# Antibody variants against a cupin domain

The surface this antibody Fv covers on its target, a cupin type-2 domain-containing protein, consists mostly of beta strands bearing aromatic, aliphatic and a few charged side chains. All structures and binding effects here are computed predictions, with no experimental measurement behind them.

Target: MKTFKMISISLLGLFLALSANVRAQDPITAAPNVYKKVILDNDKVRVMQVEFAPGDVAPWHSHPDHFAYALTDGKLEITDKDKSPVVAEIKAGEALFLNATTHMAKNIGETTLKMIVTELKATKKN

Starting design: VH: EVQLVQSGAEVKKPGASVKVSCKASGYNFTKYIMHWVRQAPGQGLEWIGGIVPSFDLAVYRRKFQGRVTMTADTSTSTVYMELSSLRSEDTAVYYCARLTPFTENDVWGQGTLVTVSS VL: DVQVTQSPSSLSASVGDRVTITCRSSQSFYFEGDDNFLSWYLHKPGKAPQLLIYEASTRASGVPDRFSGSGSGTDFTLTISSLQPEDFATYYCMQFYLMTFTFGQGTKVEIK

Here is the predicted structure of the unmutated complex.
């Protein structure tokens, strides 16, 4: 028996373990290349400027309930956790509600996509 | 064809409320913010607020906060604007509009005259 | 709230005149580059407002070339290069900021 087979099995197991350790993160921290700026952050909402150049990827990150207001046309490939990628065609002026999720996204279009993303904060009652 | 059709004119007394409707057709209602704009006689255009229909979430201009409520009914593709505690200065034509200032695809309703007189 | 100041509030001009209307905003756009979310509207009594210019300088379809928009940041201008009889109306600028809109107070253009 050759020792190279045992080494290959161990390396595969290591790669799978590293993949399993990917965790959802705040979009500002996880995808600063896309989530460019916090415009407003108050008791009710956090509003962010979002910009995807062609080919840009927002790595895995998490949102509470949120909506995206498109300032341009665009085309995103969006992958929700544990789901297959889907293609979203985005039209300027659309406001899309999105439930709380962990996802990644890639601009598969030929132009820069600009959006305003508003995260809804949980209502705190005294 | 995209259309916004508003409810008819209203006459109200000071202190009453008015609820104006705006029925949308020809596009995906839940994907676009609906705005309300008014013009009082001899005055300019004034943005009142906007509603995200899919969330029933509204943002209002500060001067109207507390007096205006916007709601949406996705089953009928209709938005409503209710303005309470009416005064004579609330006499105006009220427009619903799908506004996209970064495109040319604005759509306006025909306007609804609200008259507040004692 | 964003504040938008429009000037002048009214003017009288003859057919063929060049007309200039200015708009100043208390708030600039947040995106880098040429993202200028300011629009110009024409409004006549009994009609819905008509979009003339969007993104500060882009003419809407069907709007005659005599209408042009310029400016960036907080200072914007609408120019009518040769005023026509159908151009008497009230003109408004409107700025988009964080899903809200703010109109200037309007400029009434009267033809003599």
């Amino acid at each position: 028996m050759k020792t190279f087979k045992m080494i290959s099995i161990s390396l595969l197991g290591l790669f799978l373990a590293l993949s399993a350790n990917v965790r959802a993160q705040d979009p500002i921290t996880a995808a600063p290349n896309v989530y460019k700026k916090v415009i407003l952050d108050n008791d009710k909402v956090r509003v962010m400027q979002v910009e995807f150049a062609p080919g840009d990827v927002a790595p895995w990150h998490s949102h509470p309930d949120h909506f995206a207001y498109a300032l341009t046309d665009g085309k995103l490939e969006i992958t929700d956790k544990d789901k297959s990628p889907v293609v979203a065609e985005i039209k300027a002026g659309e406001a899309l509600f999105l439930n709380a999720t962990t996802h990644m996204a890639k601009n598969i279009g030929e132009t820069t996509l600009k959006m305003i993303v508003t995260e809804l904060k949980a209502t705190k009652k005294n | 064809e995209v259309q916004l059709v508003q409810s008819g004119a209203e006459v109200k007394k000071p202190g009453a409320s008015v609820k104006v409707s705006c029925k949308a057709s020809g596009y995906n209602f839940t994907k676009y913010i609906m705005h309300w704009v008014r013009q009082a006689p001899g005055q300019g255009l004034e943005w009142i607020g906007g509603i995200v229909p899919s969330f029933d979430l509204a943002v209002y201009r500060r001067k109207f906060q507390g007096r205006v409520t916007m709601t949406a009914d996705t089953s009928t593709s209709t938005v409503y604007m209710e303005l309470s505690s009416l005064r004579s200065e609330d006499t105006a034509v009220y427009y619903c509009a799908r506004l996209t200032p970064f495109t040319e695809n604005d759509v306006w309703g025909q306007g609804t005259l609200v008259t507040v007189s004692s | 709230d964003v504040q938008v100041t429009q000037s002048p509030s009214s003017l009288s001009a003859s057919v063929g005149d060049r007309v200039t209307i200015t708009c100043r905003s208390s708030q600039s756009f947040y995106f880098e580059g040429d993202d200028n979310f300011l629009s110009w509207y024409l409004h006549k009594p009994g009609k819905a407002p008509q979009l003339l210019i969007y993104e500060a300088s882009t003419r809407a379809s069907g709007v005659p070339d005599r209408f042009s928009g310029s400016g960036s940041g907080t200072d914007f201008t609408l120019t009518i290069s040769s005023l026509q009889p159908e151009d008497f109306a009230t003109y408004y600028c409107m700025q988009f900021y964080l899903m809200t809109f703010t109109f200037g107070q309007g400029t009434k253009v009267e033809i003599k």

Binder residues carry HC (heavy chain) or LC (light chain), and all others belong to the target. Numbering is sequential along each chain. Each mutant is compared with the working design, the best so far.

1. Q: HC K31 touches target E94 and L96 and shares a backbone hydrogen bond with A95, while LC F96 meets Y69. How would affinity compare with HC K31F and LC F96V? A: Predicted affinity is far lower. No reliable bound structure emerges, and neither change can be singled out.

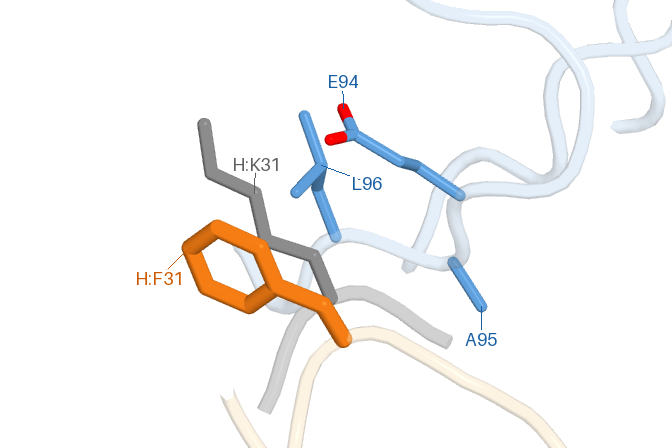
HC K31F near target E94, A95 and L96, with the old side chain gray, the new one orange and target residues blue. Only one of the repeated predictions is pictured each time, with dashes for its possible hydrogen bonds; only those that persist from model to model count as bonds in the text.

2. Q: HC K31 lies against target E94 and L96, and HC F55 against F67, F97 and L120. Would HC K31S with HC F55I bind less well? A: Yes, weaker binding is predicted. Shorter side chains may sacrifice contact, but the geometry is uncertain.

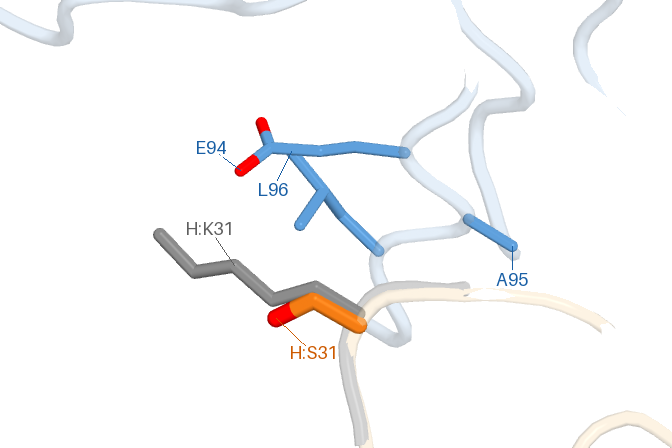
HC K31S near target E94, A95 and L96.

3. Q: What is the outcome of HC F55V alone, replacing the ring that meets target F67, F97 and L120? A: Computed binding is about the same, so the working design stays. Valine reaches all three, suggesting that a ring is optional here.

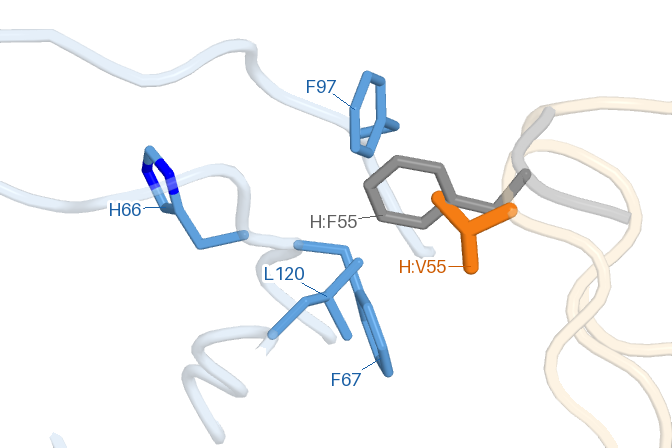
HC F55V beside target F67, F97 and L120.

4. Q: LC Y97 grazes target I39. Which way does binding move with LC Y97E? A: The prediction hardly moves, and the change is not kept. Glutamate finds no lasting partner, and HC F102 loses A92 and G93 at no evident cost.

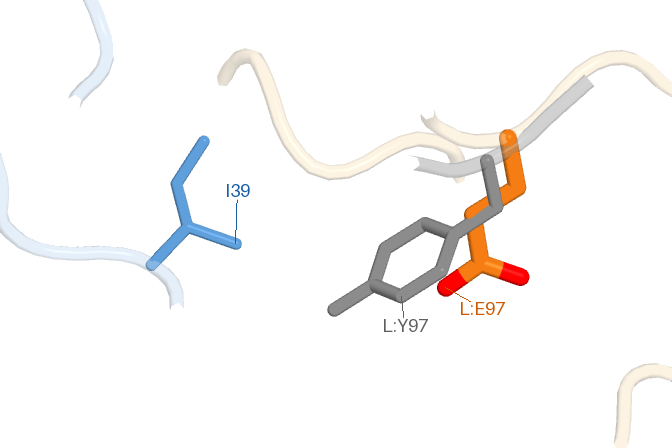
LC Y97E beside target I39.

5. Q: Imagine HC F55I with LC F96R, replacing rings that touch target F67, F97 and L120, and Y69, respectively. How would affinity compare? A: It is predicted to be lower. Arginine may bring charge into a nonpolar spot, though no dependable structure supports this.

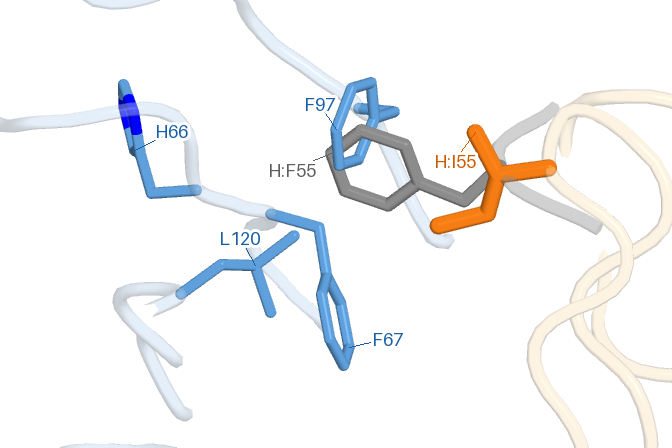
HC F55I beside target F67, F97 and L120.

6. Q: HC S54 only brushes target F97. Would HC S54L bind less well? A: Yes, according to the prediction. The binder's placement is unclear, but leucine may be too bulky for this position.

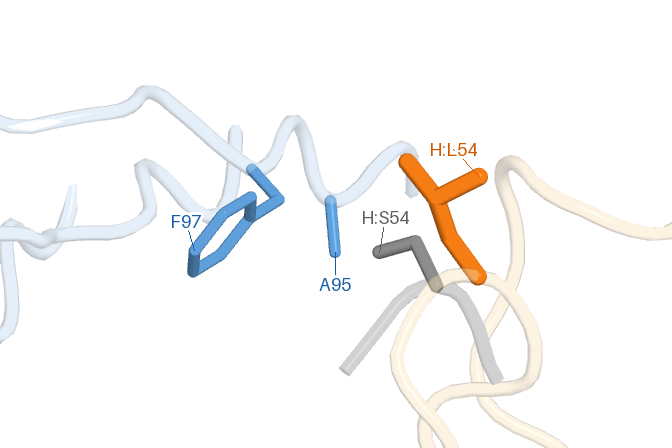
HC S54L near target A95 and F97.

7. Q: HC Y32 contacts target G93 and E94; HC F102 covers Y69, L71, A92 and G93; LC L98 meets I39. How do HC Y32K, HC F102Y and LC L98Q fare together? A: Modelled binding is severely impaired, with no trustworthy structure. All three add polarity, which may suit these packing sites poorly.

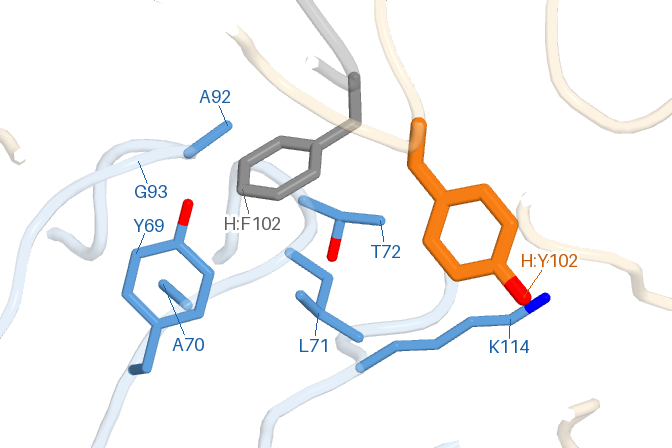
HC F102Y among target Y69, L71, A92 and G93.

8. Q: HC I33 touches target Y69 and A95; LC F31 spans Q49, L71, K114 and I116; LC M99 meets F67 and Y69. Which way do HC I33H, LC F31D and LC M99I move binding? A: Sharply downward, in the prediction. The arrangement is unresolved, though trading a well-packed ring for a charge is one plausible cost.

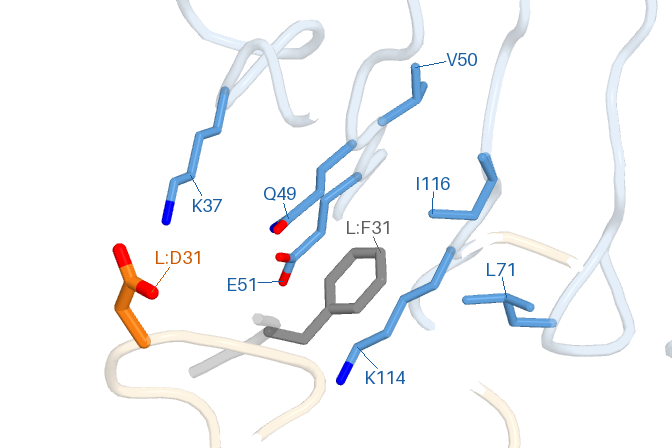
LC F31D, overlaid on the earlier design's pose, near target Q49, L71, K114 and I116.

9. Q: HC T30 lies just within reach of target A95. How would affinity compare with only HC T30K? A: Predicted affinity is higher, and the change joins the working design. Lysine also just skims A95, so the contacts do not explain the gain.

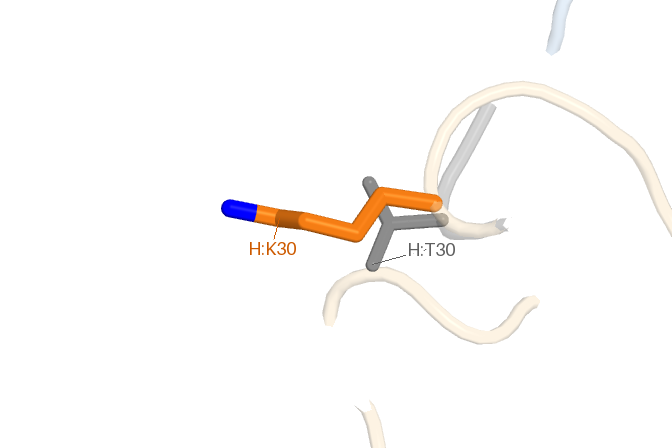
HC T30K, with no target residue close enough to draw.

10. Q: HC K31 now forms a salt bridge with target E94 alongside its earlier contacts, and LC E32 grazes Q49, E51 and K114. Would HC K31S with LC E32S bind less well? A: Yes, far weaker binding is expected. LC S32 hydrogen-bonds to E51. HC S31 still touches E94 and keeps the backbone bond to A95, but loses L96 and the salt bridge, the likeliest cause of the drop.

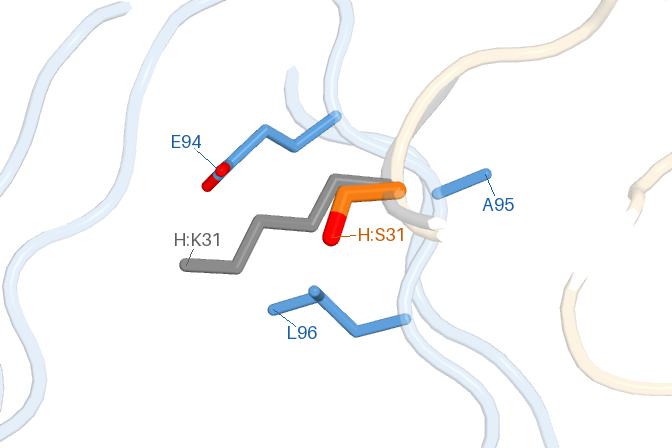
HC K31S near target E94, A95 and L96.

11. Q: LC E32 sits lightly against target Q49, E51 and K114, and LC M99 rests on F67. What is the outcome of LC E32S with LC M99F? A: Computed binding improves, and both are kept. LC S32 hydrogen-bonds to E51 and K114, LC F99 contacts F67, Y69 and I116, and LC F31 gains M115. The ring may fill a hydrophobic patch, while serine may relieve repulsion from E51. Their shares are unknown.

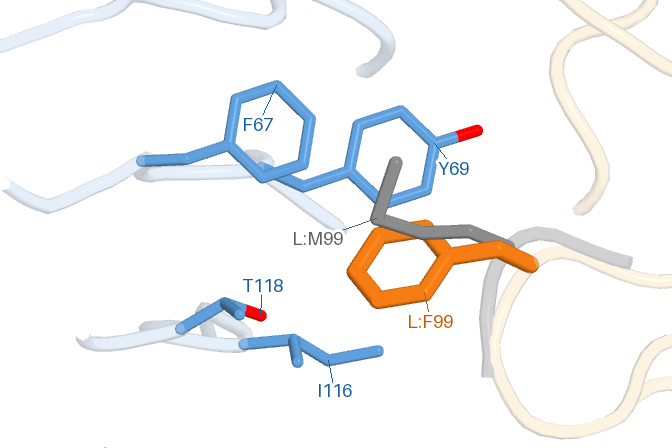
LC M99F among target F67, Y69, I116 and T118.

12. Q: HC F55 now touches target F97 and L120, and LC L98 meets I39. Which way does binding go with HC F55I and LC L98P? A: The prediction goes upward, and both carry forward. HC I55 contacts F67 and F97, LC P98 reaches I39 and I116, and LC Y97 settles onto I39. Proline may hold its loop in a useful shape. The earlier losses involving HC F55I may therefore reflect its companion changes or a different background.

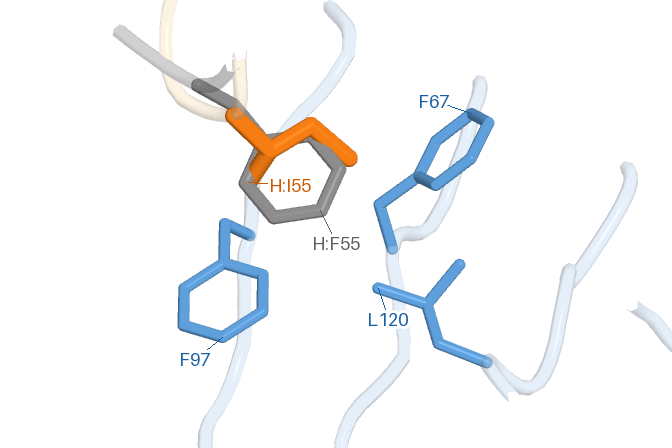
HC F55I beside target F67, F97 and L120.

13. Q: HC I33 contacts target Y69 and A95, HC V52 meets F67, and HC S54 brushes F97. How would affinity compare with HC I33L, HC V52F and HC S54A? A: It is predicted to be higher, and all three are adopted. HC F52 spreads over F67, A95 and L96, HC L33 keeps only Y69, and HC A54 has no stable contact. HC Y32 gains a hydrogen bond to E94, while LC F96 leaves Y69. The ring's broader coverage may help, but no mutant isolates it.

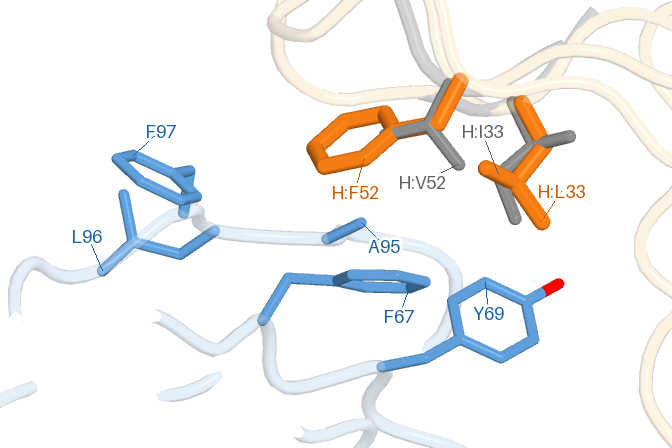
HC V52F and HC I33L near target F67, Y69, A95, L96 and F97.

14. Q: HC L57 skims target F67 and L120, HC T100 skims Y69 and G93, and LC F96 now rests on I116. Would HC L57Y, HC T100F and LC F96Q together bind less well? A: Yes, modelled binding weakens. HC Y57 reaches V45 and F67, HC F100 meets G93, LC Q96 grazes Y69, and LC F31 gains I116. However, HC K31 loses its salt bridge and LC positions 96 and 98 lose I116, which may outweigh those additions.

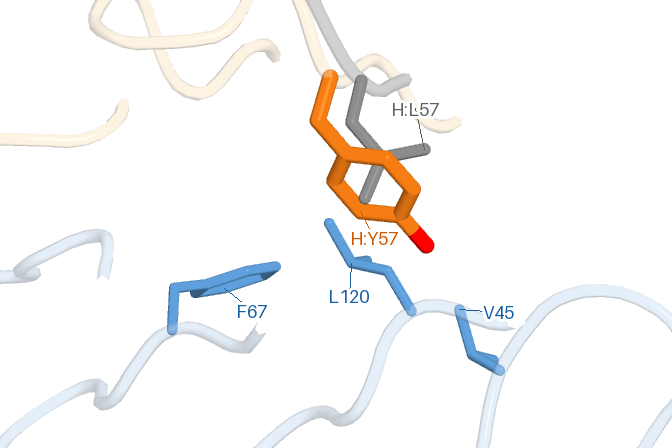
HC L57Y near target V45, F67 and L120.

15. Q: How does HC L57M fare, where leucine lightly touches target F67 and L120? A: Predicted binding is essentially unchanged, so leucine stays. Methionine lies against L120, apparently adding little.

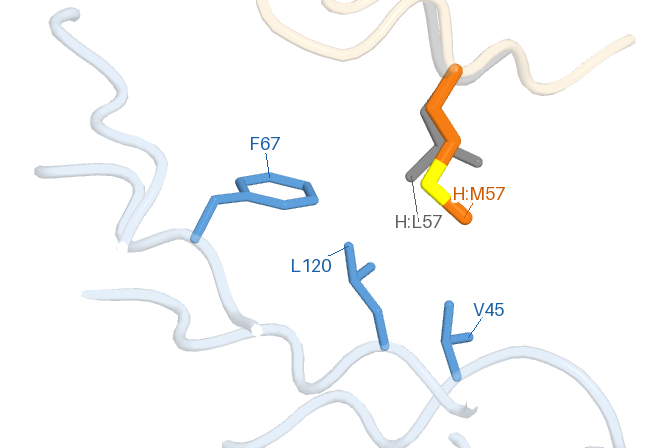
HC L57M near target V45, F67 and L120.

16. Q: LC D35 forms a salt bridge with target K114, and LC F99 contacts F67, Y69 and I116. Which way do LC D35E and LC F99A move binding? A: Downward, as computed. Glutamate preserves the bridge, but alanine makes no consistent contact, so the missing ring is the likelier cause.

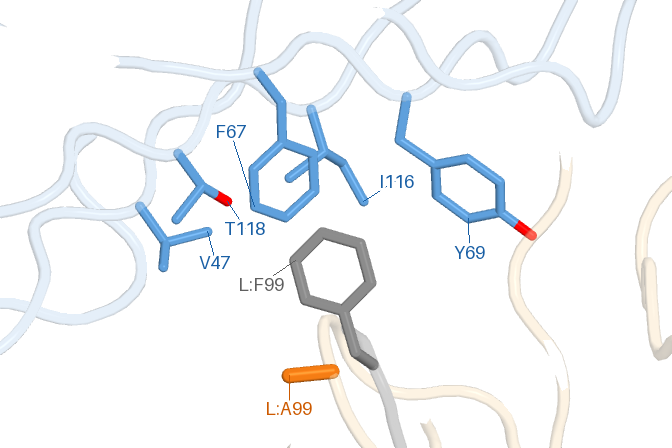
LC F99A near target F67, Y69 and I116.

The best design overall is mutant 13, predicted to bind far better than the start, with a confidently modelled interface. It carries HC T30K, I33L, V52F, S54A and F55I, plus LC E32S, L98P and M99F.

Final design: VH: EVQLVQSGAEVKKPGASVKVSCKASGYNFKKYLMHWVRQAPGQGLEWIGGIFPAIDLAVYRRKFQGRVTMTADTSTSTVYMELSSLRSEDTAVYYCARLTPFTENDVWGQGTLVTVSS VL: DVQVTQSPSSLSASVGDRVTITCRSSQSFYFSGDDNFLSWYLHKPGKAPQLLIYEASTRASGVPDRFSGSGSGTDFTLTISSLQPEDFATYYCMQFYPFTFTFGQGTKVEIK

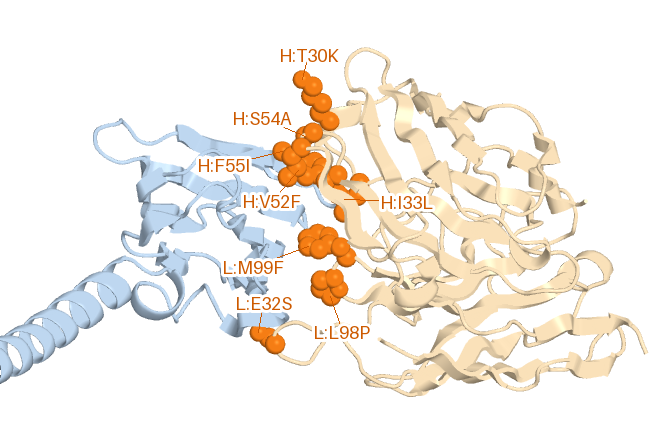
The final complex, with the target pale blue, the binder pale orange and side chains that differ from the start as orange spheres.

Against this target, the predictions favor broad hydrophobic coverage of the strands. Aromatic rings carry much of it: HC F52 and LC F99 around target F67, HC F102 over Y69 and L71, and LC F31 across Q49, L71 and K114. Smaller nonpolar residues fit between them, with HC L33 on Y69, HC I55 on F67 and F97, and LC P98 on I39 and I116.

They also favor matched partners for the target's charges: HC K31 and HC Y32 for E94, an acid at LC 35 for K114, and a small neutral hydrogen bonder at LC 32 for E51. Lysine is preferred at HC 30, for reasons the contacts leave open.

The predictions argue against leucine at HC 54. They also disfavor removing the HC 31 lysine, stripping the rings from LC 96 or LC 99, and making the packing positions polar, although these warnings all rest on mutants with several changes.